The surface this antibody fragment covered was a patch of β-strands and the loops beside them, on a DUF4625 domain-containing protein from a Sphingobacteriales bacterium. Small residues and valines lay along the strands, mixed with acidic and basic side chains, while the loops were largely polar.

The target sequence: MKPYSIAIILIAAITMAGCQKKDETPVQPNKVAFNITSPQQGQAFKKGDSILVKADISYVSQLHGYSVKITDEQTGAVVYNNEDHAHGDQFSINEYWVDTLDNNNKTLKLEIVAVIDHDGNTSEKELEIKHQP

The starting design, an Fv made of a VH and a VL chain: VH: DVQLQESGPSLVKPSQTLSLTCSVTGDSIKNHFWSWIRKFPGNRLEYMGYVLLFDIAKYNPSLKSRISITRDTSKNQYYLDLNSVTTEDTATYYCANRDGIYWGQGTLVTVSA VL: DIVLTQSPATLSVTPGNSVSLSCRASQSVGTKLHWYQQKSHESPRLLIKAASSRFSGIPSRFSGSGSGTDFTLSINSVETEDFGMYFCQQSETKIATFGGGTKLEIK

The two are predicted to dock like this:
Amino acid sequence: MKPYSIAIILIAAITMAGCQKKDETPVQPNKVAFNITSPQQGQAFKKGDSILVKADISYVSQLHGYSVKITDEQTGAVVYNNEDHAHGDQFSINEYWVDTLDNNNKTLKLEIVAVIDHDGNTSEKELEIKHQP
Amino acid sequence: DVQLQESGPSLVKPSQTLSLTCSVTGDSIKNHFWSWIRKFPGNRLEYMGYVLLFDIAKYNPSLKSRISITRDTSKNQYYLDLNSVTTEDTATYYCANRDGIYWGQGTLVTVSA
Amino acid sequence: DIVLTQSPATLSVTPGNSVSLSCRASQSVGTKLHWYQQKSHESPRLLIKAASSRFSGIPSRFSGSGSGTDFTLSINSVETEDFGMYFCQQSETKIATFGGGTKLEIK
């Protein structure tokens, strides 16, 4: 329950310690690579399907965490949300949501957010998936 | 189903800190990213900033030295603190989710001596 | 730093007629342009998401079009409850910006 708080505190302490100069290079959100192998853009699912989210995330420097969120685009309802810490300059996401939605057509948005520092800098990737009867 | 309600003072003196609370019902605050938006007299809207995962916040550069947006997941609330206010900070303040789907009713805050 | 310019500033219309409201961005926002309605003493209400996607519960007389820098909100057969302010907002940048608004009023 506390891993996020500990990681955030440690990173903040590191960036505030000693004779820290202004950062040598700016953060580069466009250098985050999202290799999403599942789901595919526009992929359709139905009630009872497992929606597998598989992605490889990489950056030119340290990554700190991520979130995966699935939202109903028409209503804004969040049907899946997960966040966790990440380590190193690359990591993999491998998680799933079992589709519990009704038998009406829906457009869903998958959003993956990668955290590249503790100063509010992130990179985000979206794709559309469908829920169909 | 998701409802937002702003609360806080309606009058603040110059140089003080403006502090507002947004109370969220109908969903967990962890499921969204949450923003503060204000409307000045004359209908100009300004996006002030938002808080996201791991309590990380992103702020409008025009406010960066004066603004703080934080959340308390145990109370299902998030907050605005705006330091060193002037009469130019007089506005109606709205809480909203980052996608702009859920909005509070807004609270008018007047900055006056 | 993306400036959104809305025109006209005020649009007077007789109910039953159709109108178009313009939003022009100082640089491309792709389709990350959204439309809100705000009536007197109310909160903004999302009408159109991502340039052209009507949000749930929004009447079909509202439609949006455009991409890049030029965007249009169309209201076919304006009704009396449609009078109020209309704002565009871009989400291409992490900190969004809003247009200055168009006031839709009865002629």
């Amino acid at each position: 329950m506390k891993p996020y708080s500990i990681a955030i505190i440690l990173i903040a302490a590191i960036t505030m310690a000693g004779c820290q100069k202004k950062d040598e290079t700016p953060v580069q959100p466009n250098k985050v690579a999202f290799n999403i192998t599942s789901p595919q853009q526009g992929q359709a699912f139905k009630k009872g399907d497992s929606i597998l989210v598989k992605a490889d995330i990489s950056y030119v420097s340290q990554l700190h965490g991520y979130s995966v969120k699935i939202t109903d685009e028409q209503t804004g309802a969040v049907v899946y949300n997960n966040e966790d810490h990440a380590h190193g300059d690359q990591f993999s996401i491998n998680e799933y949501w079992v589709d519990t939605l009704d038998n009406n057509n829906k457009t869903l948005k998958l959003e993956i957010v990668a955290v590249i520092d503790h100063d509010g800098n992130t990179s985000e990737k979206e794709l559309e998936i469908k829920h169909q009867p | 189903d998701v409802q937002l309600q702003e609360s806080g003072p309606s009058l603040v003196k110059p140089s003080q800190t403006l502090s507002l609370t947004c109370s969220v019902t109908g969903d967990s605050i962890k499921n969204h990213f949450w923003s503060w938006i204000r409307k000045f007299p004359g209908n100009r809207l300004e996006y002030m900033g938002y808080v996201l995962l791991f309590d990380i916040a992103k702020y409008n550069p025009s406010l960066k030295s004066r603004i703080s947006i934080t959340r308390d997941t145990s109370k299902n609330q998030y907050y605005l603190d705006l330091n060193s206010v002037t009469t130019e900070d007089t506005a109606t303040y709205y809480c909203a989710n980052r996608d702009g789907i859920y909005w509070g009713q807004g609270t008018l805050v007047t900055v006056s001596a | 730093d993306i400036v959104l310019t809305q025109s006209p500033a005020t649009l007077s219309v007789t109910p039953g007629n159709s109108v178009s409201l313009s939003c022009r961005a100082s640089q491309s926002v792709g389709t990350k342009l959204h439309w809100y309605q705000q009536k007197s003493h109310e909160s903004p209400r999302l009408l159109i998401k991502a340039a052209s996607s009507r949000f749930s519960g929004i009447p079909s007389r509202f439609s949006g079009s455009g991409s890049g820098t030029d965007f249009t909100l169309s209201i076919n057969s304006v009704e009396t409850e449609d009078f109020g302010m209309y704002f565009c907002q871009q989400s291409e940048t992490k900190i969004a910006t809003f247009g200055g608004g168009t006031k839709l009023e009865i002629k």

All structures and binding effects described here were computed, and none was measured. Binder residues are labelled VH or VL and numbered sequentially along each chain, not by an antibody scheme; residues without a chain label belong to the target. Each trial changed the best design so far, called the reference, and was compared with it.

The first trial was VH Phe54→Tyr, in CDR-H2, and computed binding went down sharply. The phenylalanine had rested against Gly65, Glu83, Asp84 and His85. With tyrosine, the complex could not be modelled with confidence, so there were no new contacts to inspect. Tyrosine adds only a hydroxyl at the tip of the ring, but that group needs both room and a hydrogen-bond partner, and this site may have lacked one or the other.

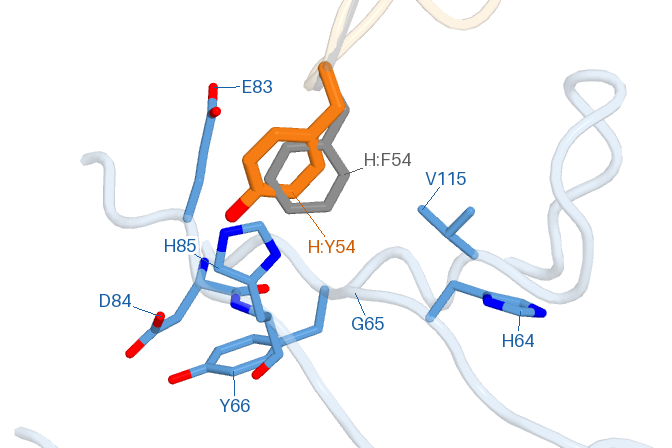
VH Phe54→Tyr near Gly65, Glu83, Asp84 and His85, with the old side chain in gray, the new one in orange and target residues in blue. Throughout, dashed lines are the polar contacts of just the one model drawn; a bond that most other predictions lack is treated as absent in the text.

VH Phe54→Leu ranked about level with the reference. Leucine kept the packing on Asp84 and His85, no longer reached Gly65, and met Glu83 through a backbone hydrogen bond. Elsewhere, VH Arg71 formed a salt bridge with Glu83, while a few contacts disappeared, including that of VH Ile56 with Gly120. An aromatic ring was apparently not essential here, although the swap offered no advantage and was not kept.

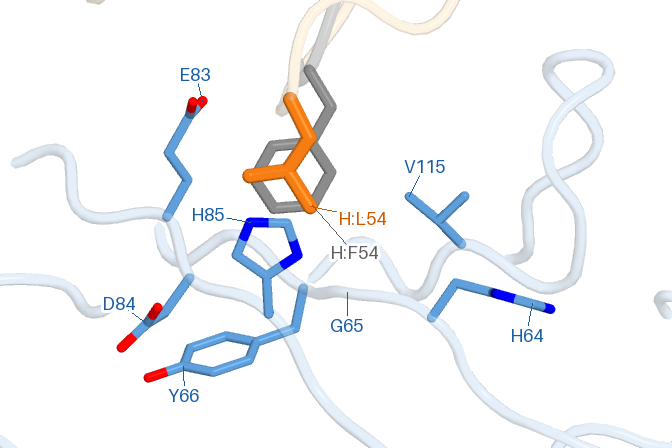
VH Phe54→Leu, shown with Gly65, Glu83, Asp84 and His85.

In CDR-L2, VL Phe55→Asn was predicted to destabilize the complex severely. The ring had lain against Gln74 and Thr75 in a target loop, and the asparagine variant gave no reliable binding arrangement. A polar loop might seem to invite a polar partner, but glutamine and threonine also have carbon atoms for a ring to cover. A small amide was probably a poor replacement for that broad surface.

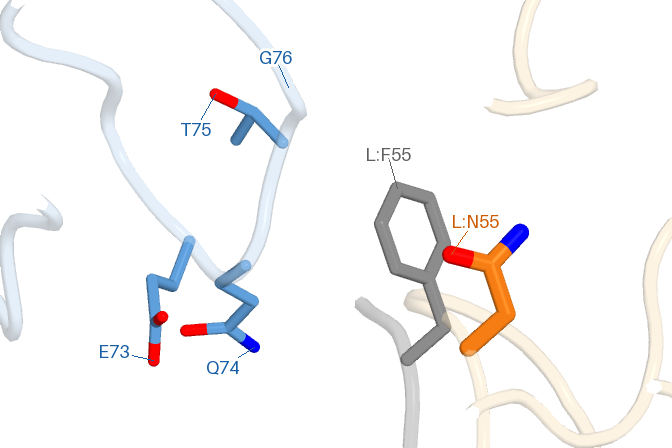
VL Phe55→Asn beside the target loop from Glu73 to Gly76.

For VH Phe33→Leu, in CDR-H1, the predicted effect was strongly negative. Phenylalanine had touched Val113, whereas leucine made no consistent contact with the target. VH Asn31 also lost its hydrogen bonds to Lys69 and Asn81, and VH Leu53 came away from Ser67. A new salt bridge between VL Lys94 and Glu124 did not make up the difference. The ring may have been supporting the neighbouring loops as well as reaching the valine.

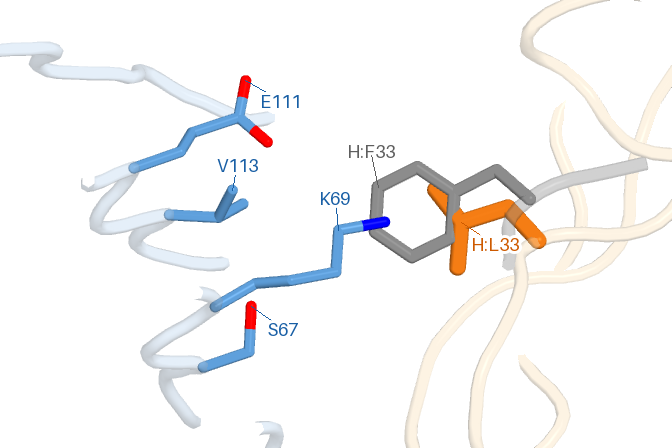
VH Phe33→Leu with Ser67, Lys69, Glu111 and Val113.

With VH Gly100→Leu, in CDR-H3, computed binding went up. Neither glycine nor leucine had a lasting contact with the target, so the differences lay elsewhere. VH His32 settled against Val78, and VH Tyr102 gained a hydrogen bond to the backbone of Ala77. On the other hand, VH Asn31 lost its bond to Asn81, and VH Arg98 gave up its salt bridge with Glu124 and moved near the similarly charged Lys109.

Such a mixed exchange does not explain the gain by itself. One possibility is that replacing a flexible glycine narrowed the shapes available to the loop and positioned its neighbours better. This design became the reference.

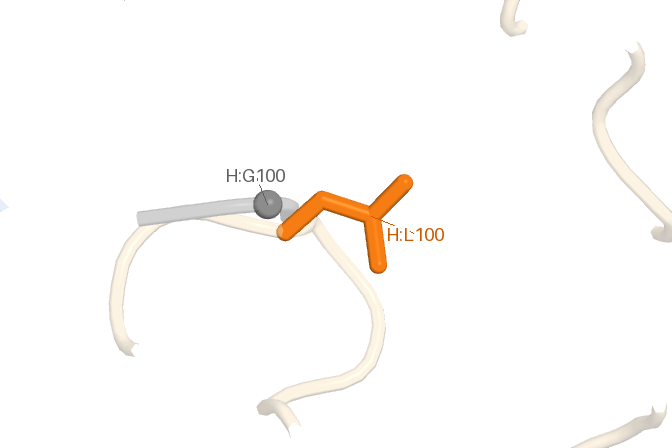
VH Gly100→Leu, with no target residue near enough to be drawn.

VH Leu52→Ile, in CDR-H2, ranked lower. Both side chains only grazed Thr122. With isoleucine, VH Leu53 lost contact with Ser67 and VH Tyr102 lost a hydrogen bond to the backbone of Thr75, although VH Arg98 moved away from Lys109 and regained Glu124. The two isomers differ in where they branch, and isoleucine's bulk next to the backbone may have disturbed the loop.

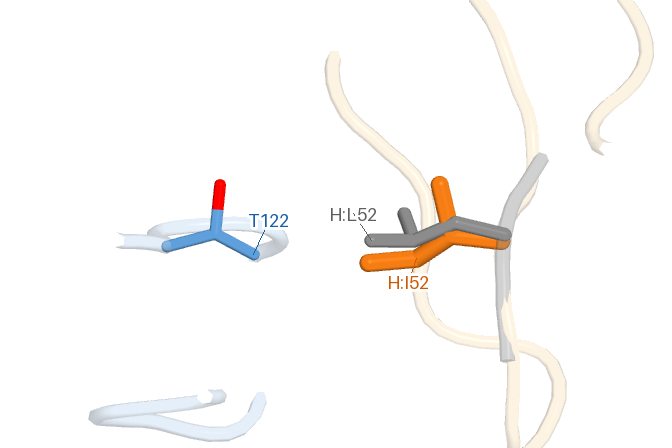
VH Leu52→Ile next to Thr122.

VH Lys30→Ser left computed binding essentially unchanged. This CDR-H1 position made a backbone hydrogen bond to Asn81 before and after, which suggests that the long, charged side chain contributed little. The bond from VH Lys58 to Asn121 disappeared without an evident net cost. The reference kept its lysine.

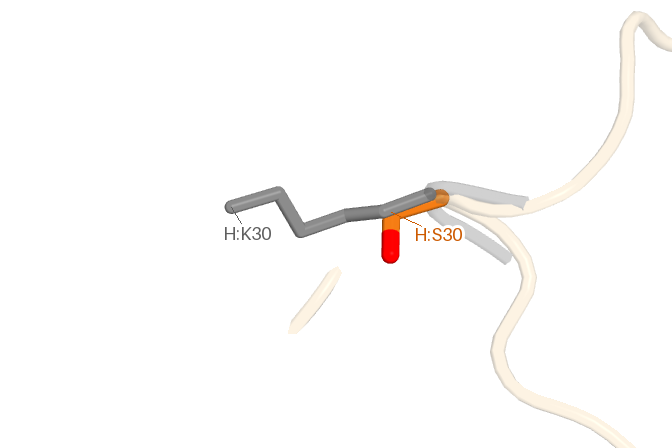
VH Lys30→Ser, without any target residue in drawing range.

The predicted effect of VL Ser56→Thr, in CDR-L2, was neutral. Serine's main chain had been hydrogen-bonded to the main chain of Gln74. Threonine preserved that link and added a bond from its side chain to the same residue's backbone. At an exposed edge, an extra hydrogen bond may simply replace one made with water, which could explain the lack of benefit. The change was not carried forward.

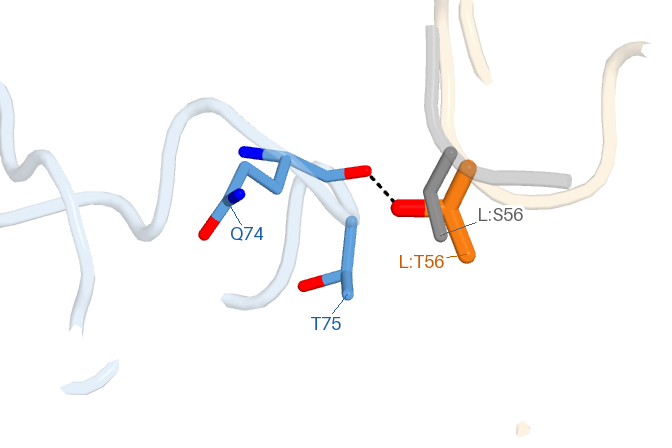
VL Ser56→Thr alongside Gln74 and Thr75.

Back in CDR-H2, VH Leu53→Gly ranked far lower. Leucine had spread across Tyr66, Ser67, Glu83 and Val115, while glycine merely brushed Glu83. Nearby residues found new partners: VH Ile56 touched His118, VH Ala57 made a main-chain bond with Gly120, and VH Arg71 paired with Glu83. These did not rescue the design. Glycine both removes the side chain and frees the backbone, and this trial alone could not separate the two effects.

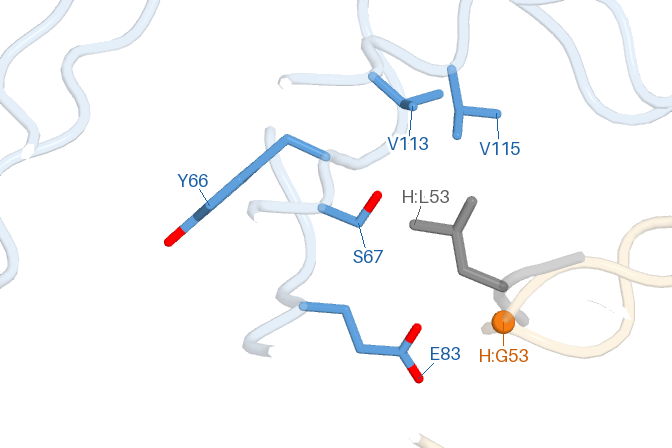
VH Leu53→Gly facing Tyr66, Ser67, Glu83, Val113 and Val115.

Computed binding also fell steeply with VH Phe54→Val. In the current reference, the ring lay on Gly65, Asp84 and His85. Valine retained the latter pair and made a backbone hydrogen bond to Glu83, while VH Arg71 again bridged to Glu83 and VH Ile56 again left Gly120. VH Tyr102 lost its bond to Thr75 as well.

The local pattern was much like that of the tolerated leucine, tried on the earlier reference, so the contacts do not account well for the difference. Valine is shorter and branches closer to the backbone, and it may have filled the site less well or strained the loop.

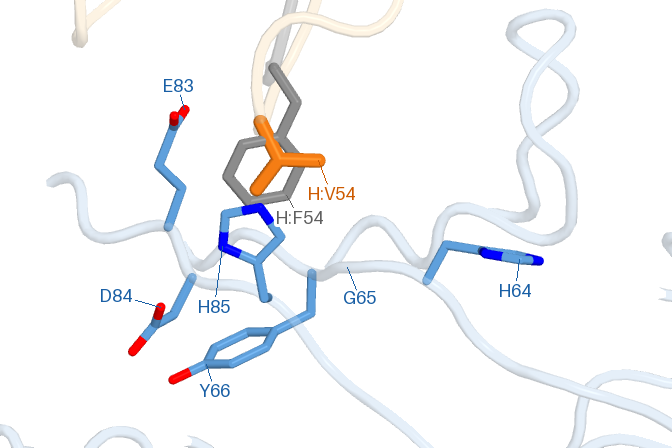
VH Phe54→Val among Gly65, Glu83, Asp84 and His85.

VH Leu53→Ala made no appreciable difference to the ranking. Alanine packed only on Glu83, giving up Tyr66, Ser67 and Val115, but VH Phe54 took over the contact with Val115 and VH Ile56 reached His118. Since a methyl group was enough, the glycine result probably reflected a looser backbone or the loss of that last carbon more than the loss of leucine's bulk. Leucine stayed in the reference.

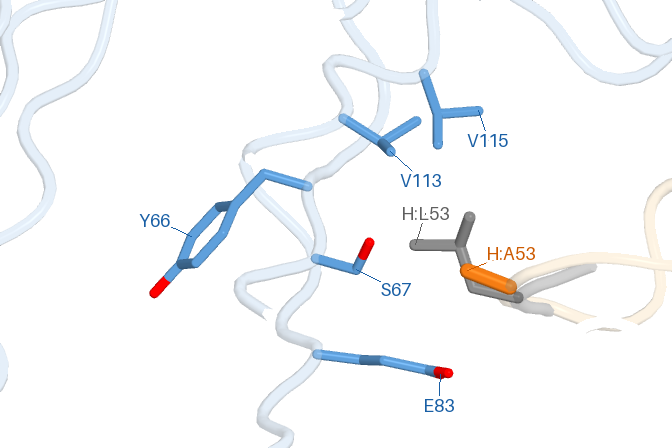
VH Leu53→Ala, drawn with Tyr66, Ser67, Glu83, Val113 and Val115.

VH Leu52→Arg was predicted to destabilize the complex greatly. Leucine had made only marginal contact with Thr122, yet with arginine no dependable model of the complex emerged. Together with the isoleucine result, this suggests a position sensitive to shape, where a long, charged side chain could not be accommodated even with the acidic Glu124 in the vicinity.

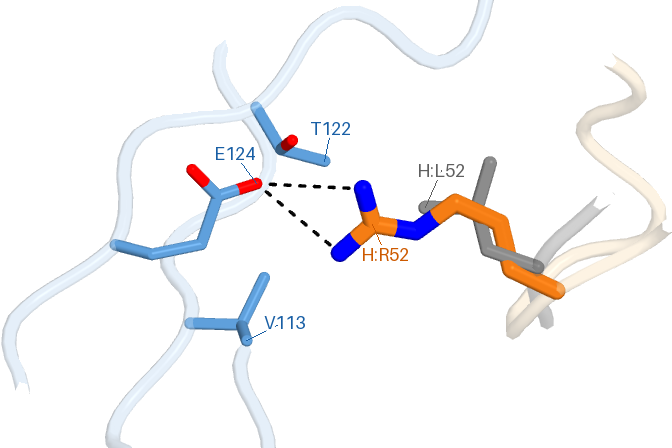
VH Leu52→Arg near Val113, Thr122 and Glu124.

In CDR-L3, VL Lys94→Gln had a positive predicted effect. Lysine had been hydrogen-bonded to the backbone and side chain of Thr122 and had formed a salt bridge with Glu124. Glutamine kept the Thr122 bonds, added one to the backbone of Gly120, and packed against Asn121 and Thr122. Glu124 paired with VH Arg98 instead, and CDR-H2 shifted, losing contacts with Ser67 and Gly120.

An amide can both donate and accept hydrogen bonds, whereas lysine's amino group only donates, which probably made glutamine a better match for this stretch of exposed backbone. The change joined VH Leu100 in the new reference.

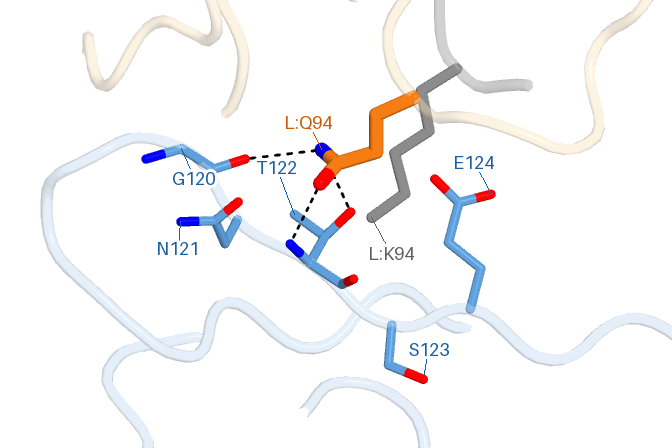
VL Lys94→Gln against the target segment from Gly120 to Glu124.

Computed binding went down with VH His32→Gln, in CDR-H1. Both residues packed on Val78, but the neighbouring VH Asn31 lost its own contact with that valine. VH Phe33 gained a contact with Lys69, and VH Leu53 and VH Phe54 reshuffled their partners, the latter leaving Glu83. No single contact clearly explains the drop, though the flat histidine ring may have held the loop in place better than a flexible glutamine.

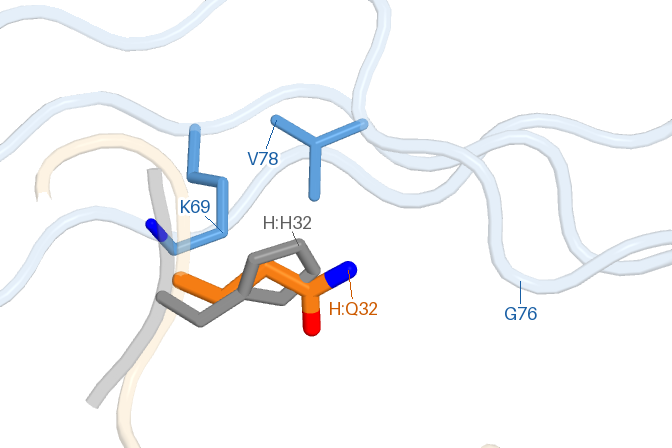
VH His32→Gln with Lys69, Gly76 and Val78.

VH Lys30→Arg ranked neither higher nor lower to any meaningful degree. The backbone hydrogen bond to Asn81 persisted, and the rest of the interface was undisturbed. As with serine, the side chain seemed to matter little where the main chain made the contact, and the reference stayed as it was.

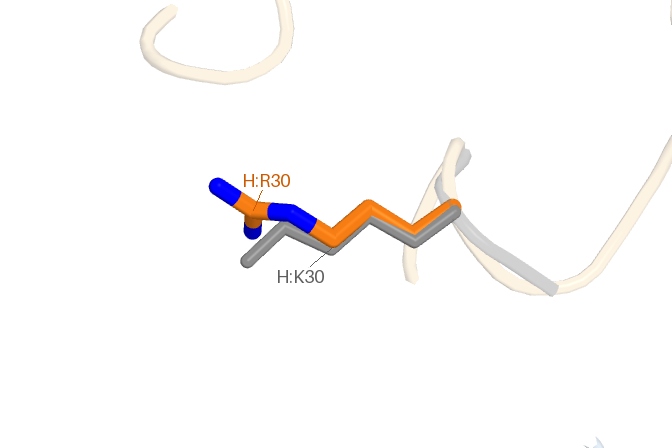
VH Lys30→Arg, with no target residue close enough to show.

For VL Gln94→Asn, the predicted effect was negative. Glutamine's hydrogen bonds and packing along Gly120, Asn121 and Thr122 vanished, and asparagine only skimmed Glu124. VH Lys58 switched its hydrogen bond from Asn121 to Thr122, and the CDR-H2 contacts shifted again. Asparagine carries the same amide on a side chain one carbon shorter, so the likely problem was reach.

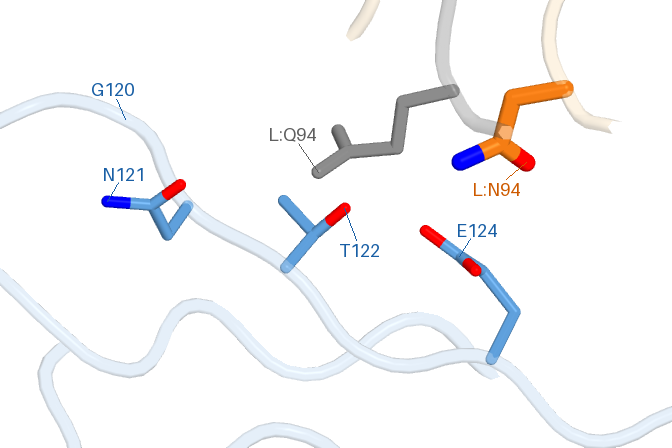
VL Gln94→Asn beside Gly120, Asn121, Thr122 and Glu124.

The best design overall carried VH Gly100→Leu and VL Lys94→Gln. It ranked far higher than the starting design, and its interface was predicted with confidence.

Its sequence: VH: DVQLQESGPSLVKPSQTLSLTCSVTGDSIKNHFWSWIRKFPGNRLEYMGYVLLFDIAKYNPSLKSRISITRDTSKNQYYLDLNSVTTEDTATYYCANRDLIYWGQGTLVTVSA VL: DIVLTQSPATLSVTPGNSVSLSCRASQSVGTKLHWYQQKSHESPRLLIKAASSRFSGIPSRFSGSGSGTDFTLSINSVETEDFGMYFCQQSETQIATFGGGTKLEIK

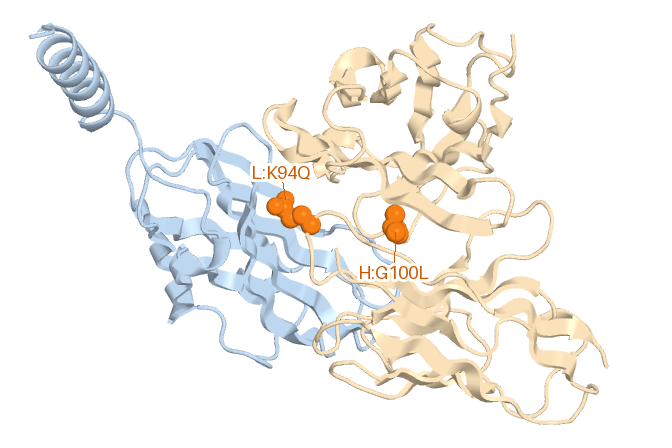
The whole final complex, with the target in pale blue, the binder in pale orange and the side chains that differ from the start as orange spheres.

Taken together, the predictions favored nonpolar side chains of the right shape at several places on this target. These were phenylalanine or leucine at VH 54 against Asp84 and His85, phenylalanine at VL 55 over Gln74 and Thr75, and at least a methyl group at VH 53 beside Glu83. Histidine was preferred at VH 32, on Val78. They also favored phenylalanine at VH 33 and leucine at VH 52 and VH 100, which made little direct contact in the final model and may have acted by shaping the loops.

Among the polar positions, the predictions favored a glutamine at VL 94, long enough to reach the backbone of Gly120 and Thr122. The final model also had VH Arg98 paired with Glu111 and Glu124, VH Asp99 paired with Lys109, and VH Tyr102 bonded to the backbone from Thr75 to Ala77, though none of these was varied. VH 30 and VL 56 tolerated the substitutions tried. The changes to avoid, by the same predictions, were tyrosine or valine at VH 54, glycine at VH 53, isoleucine or arginine at VH 52, replacing the rings at VH 32, VH 33 and VL 55 with the non-aromatic residues tested, and shortening the amide at VL 94.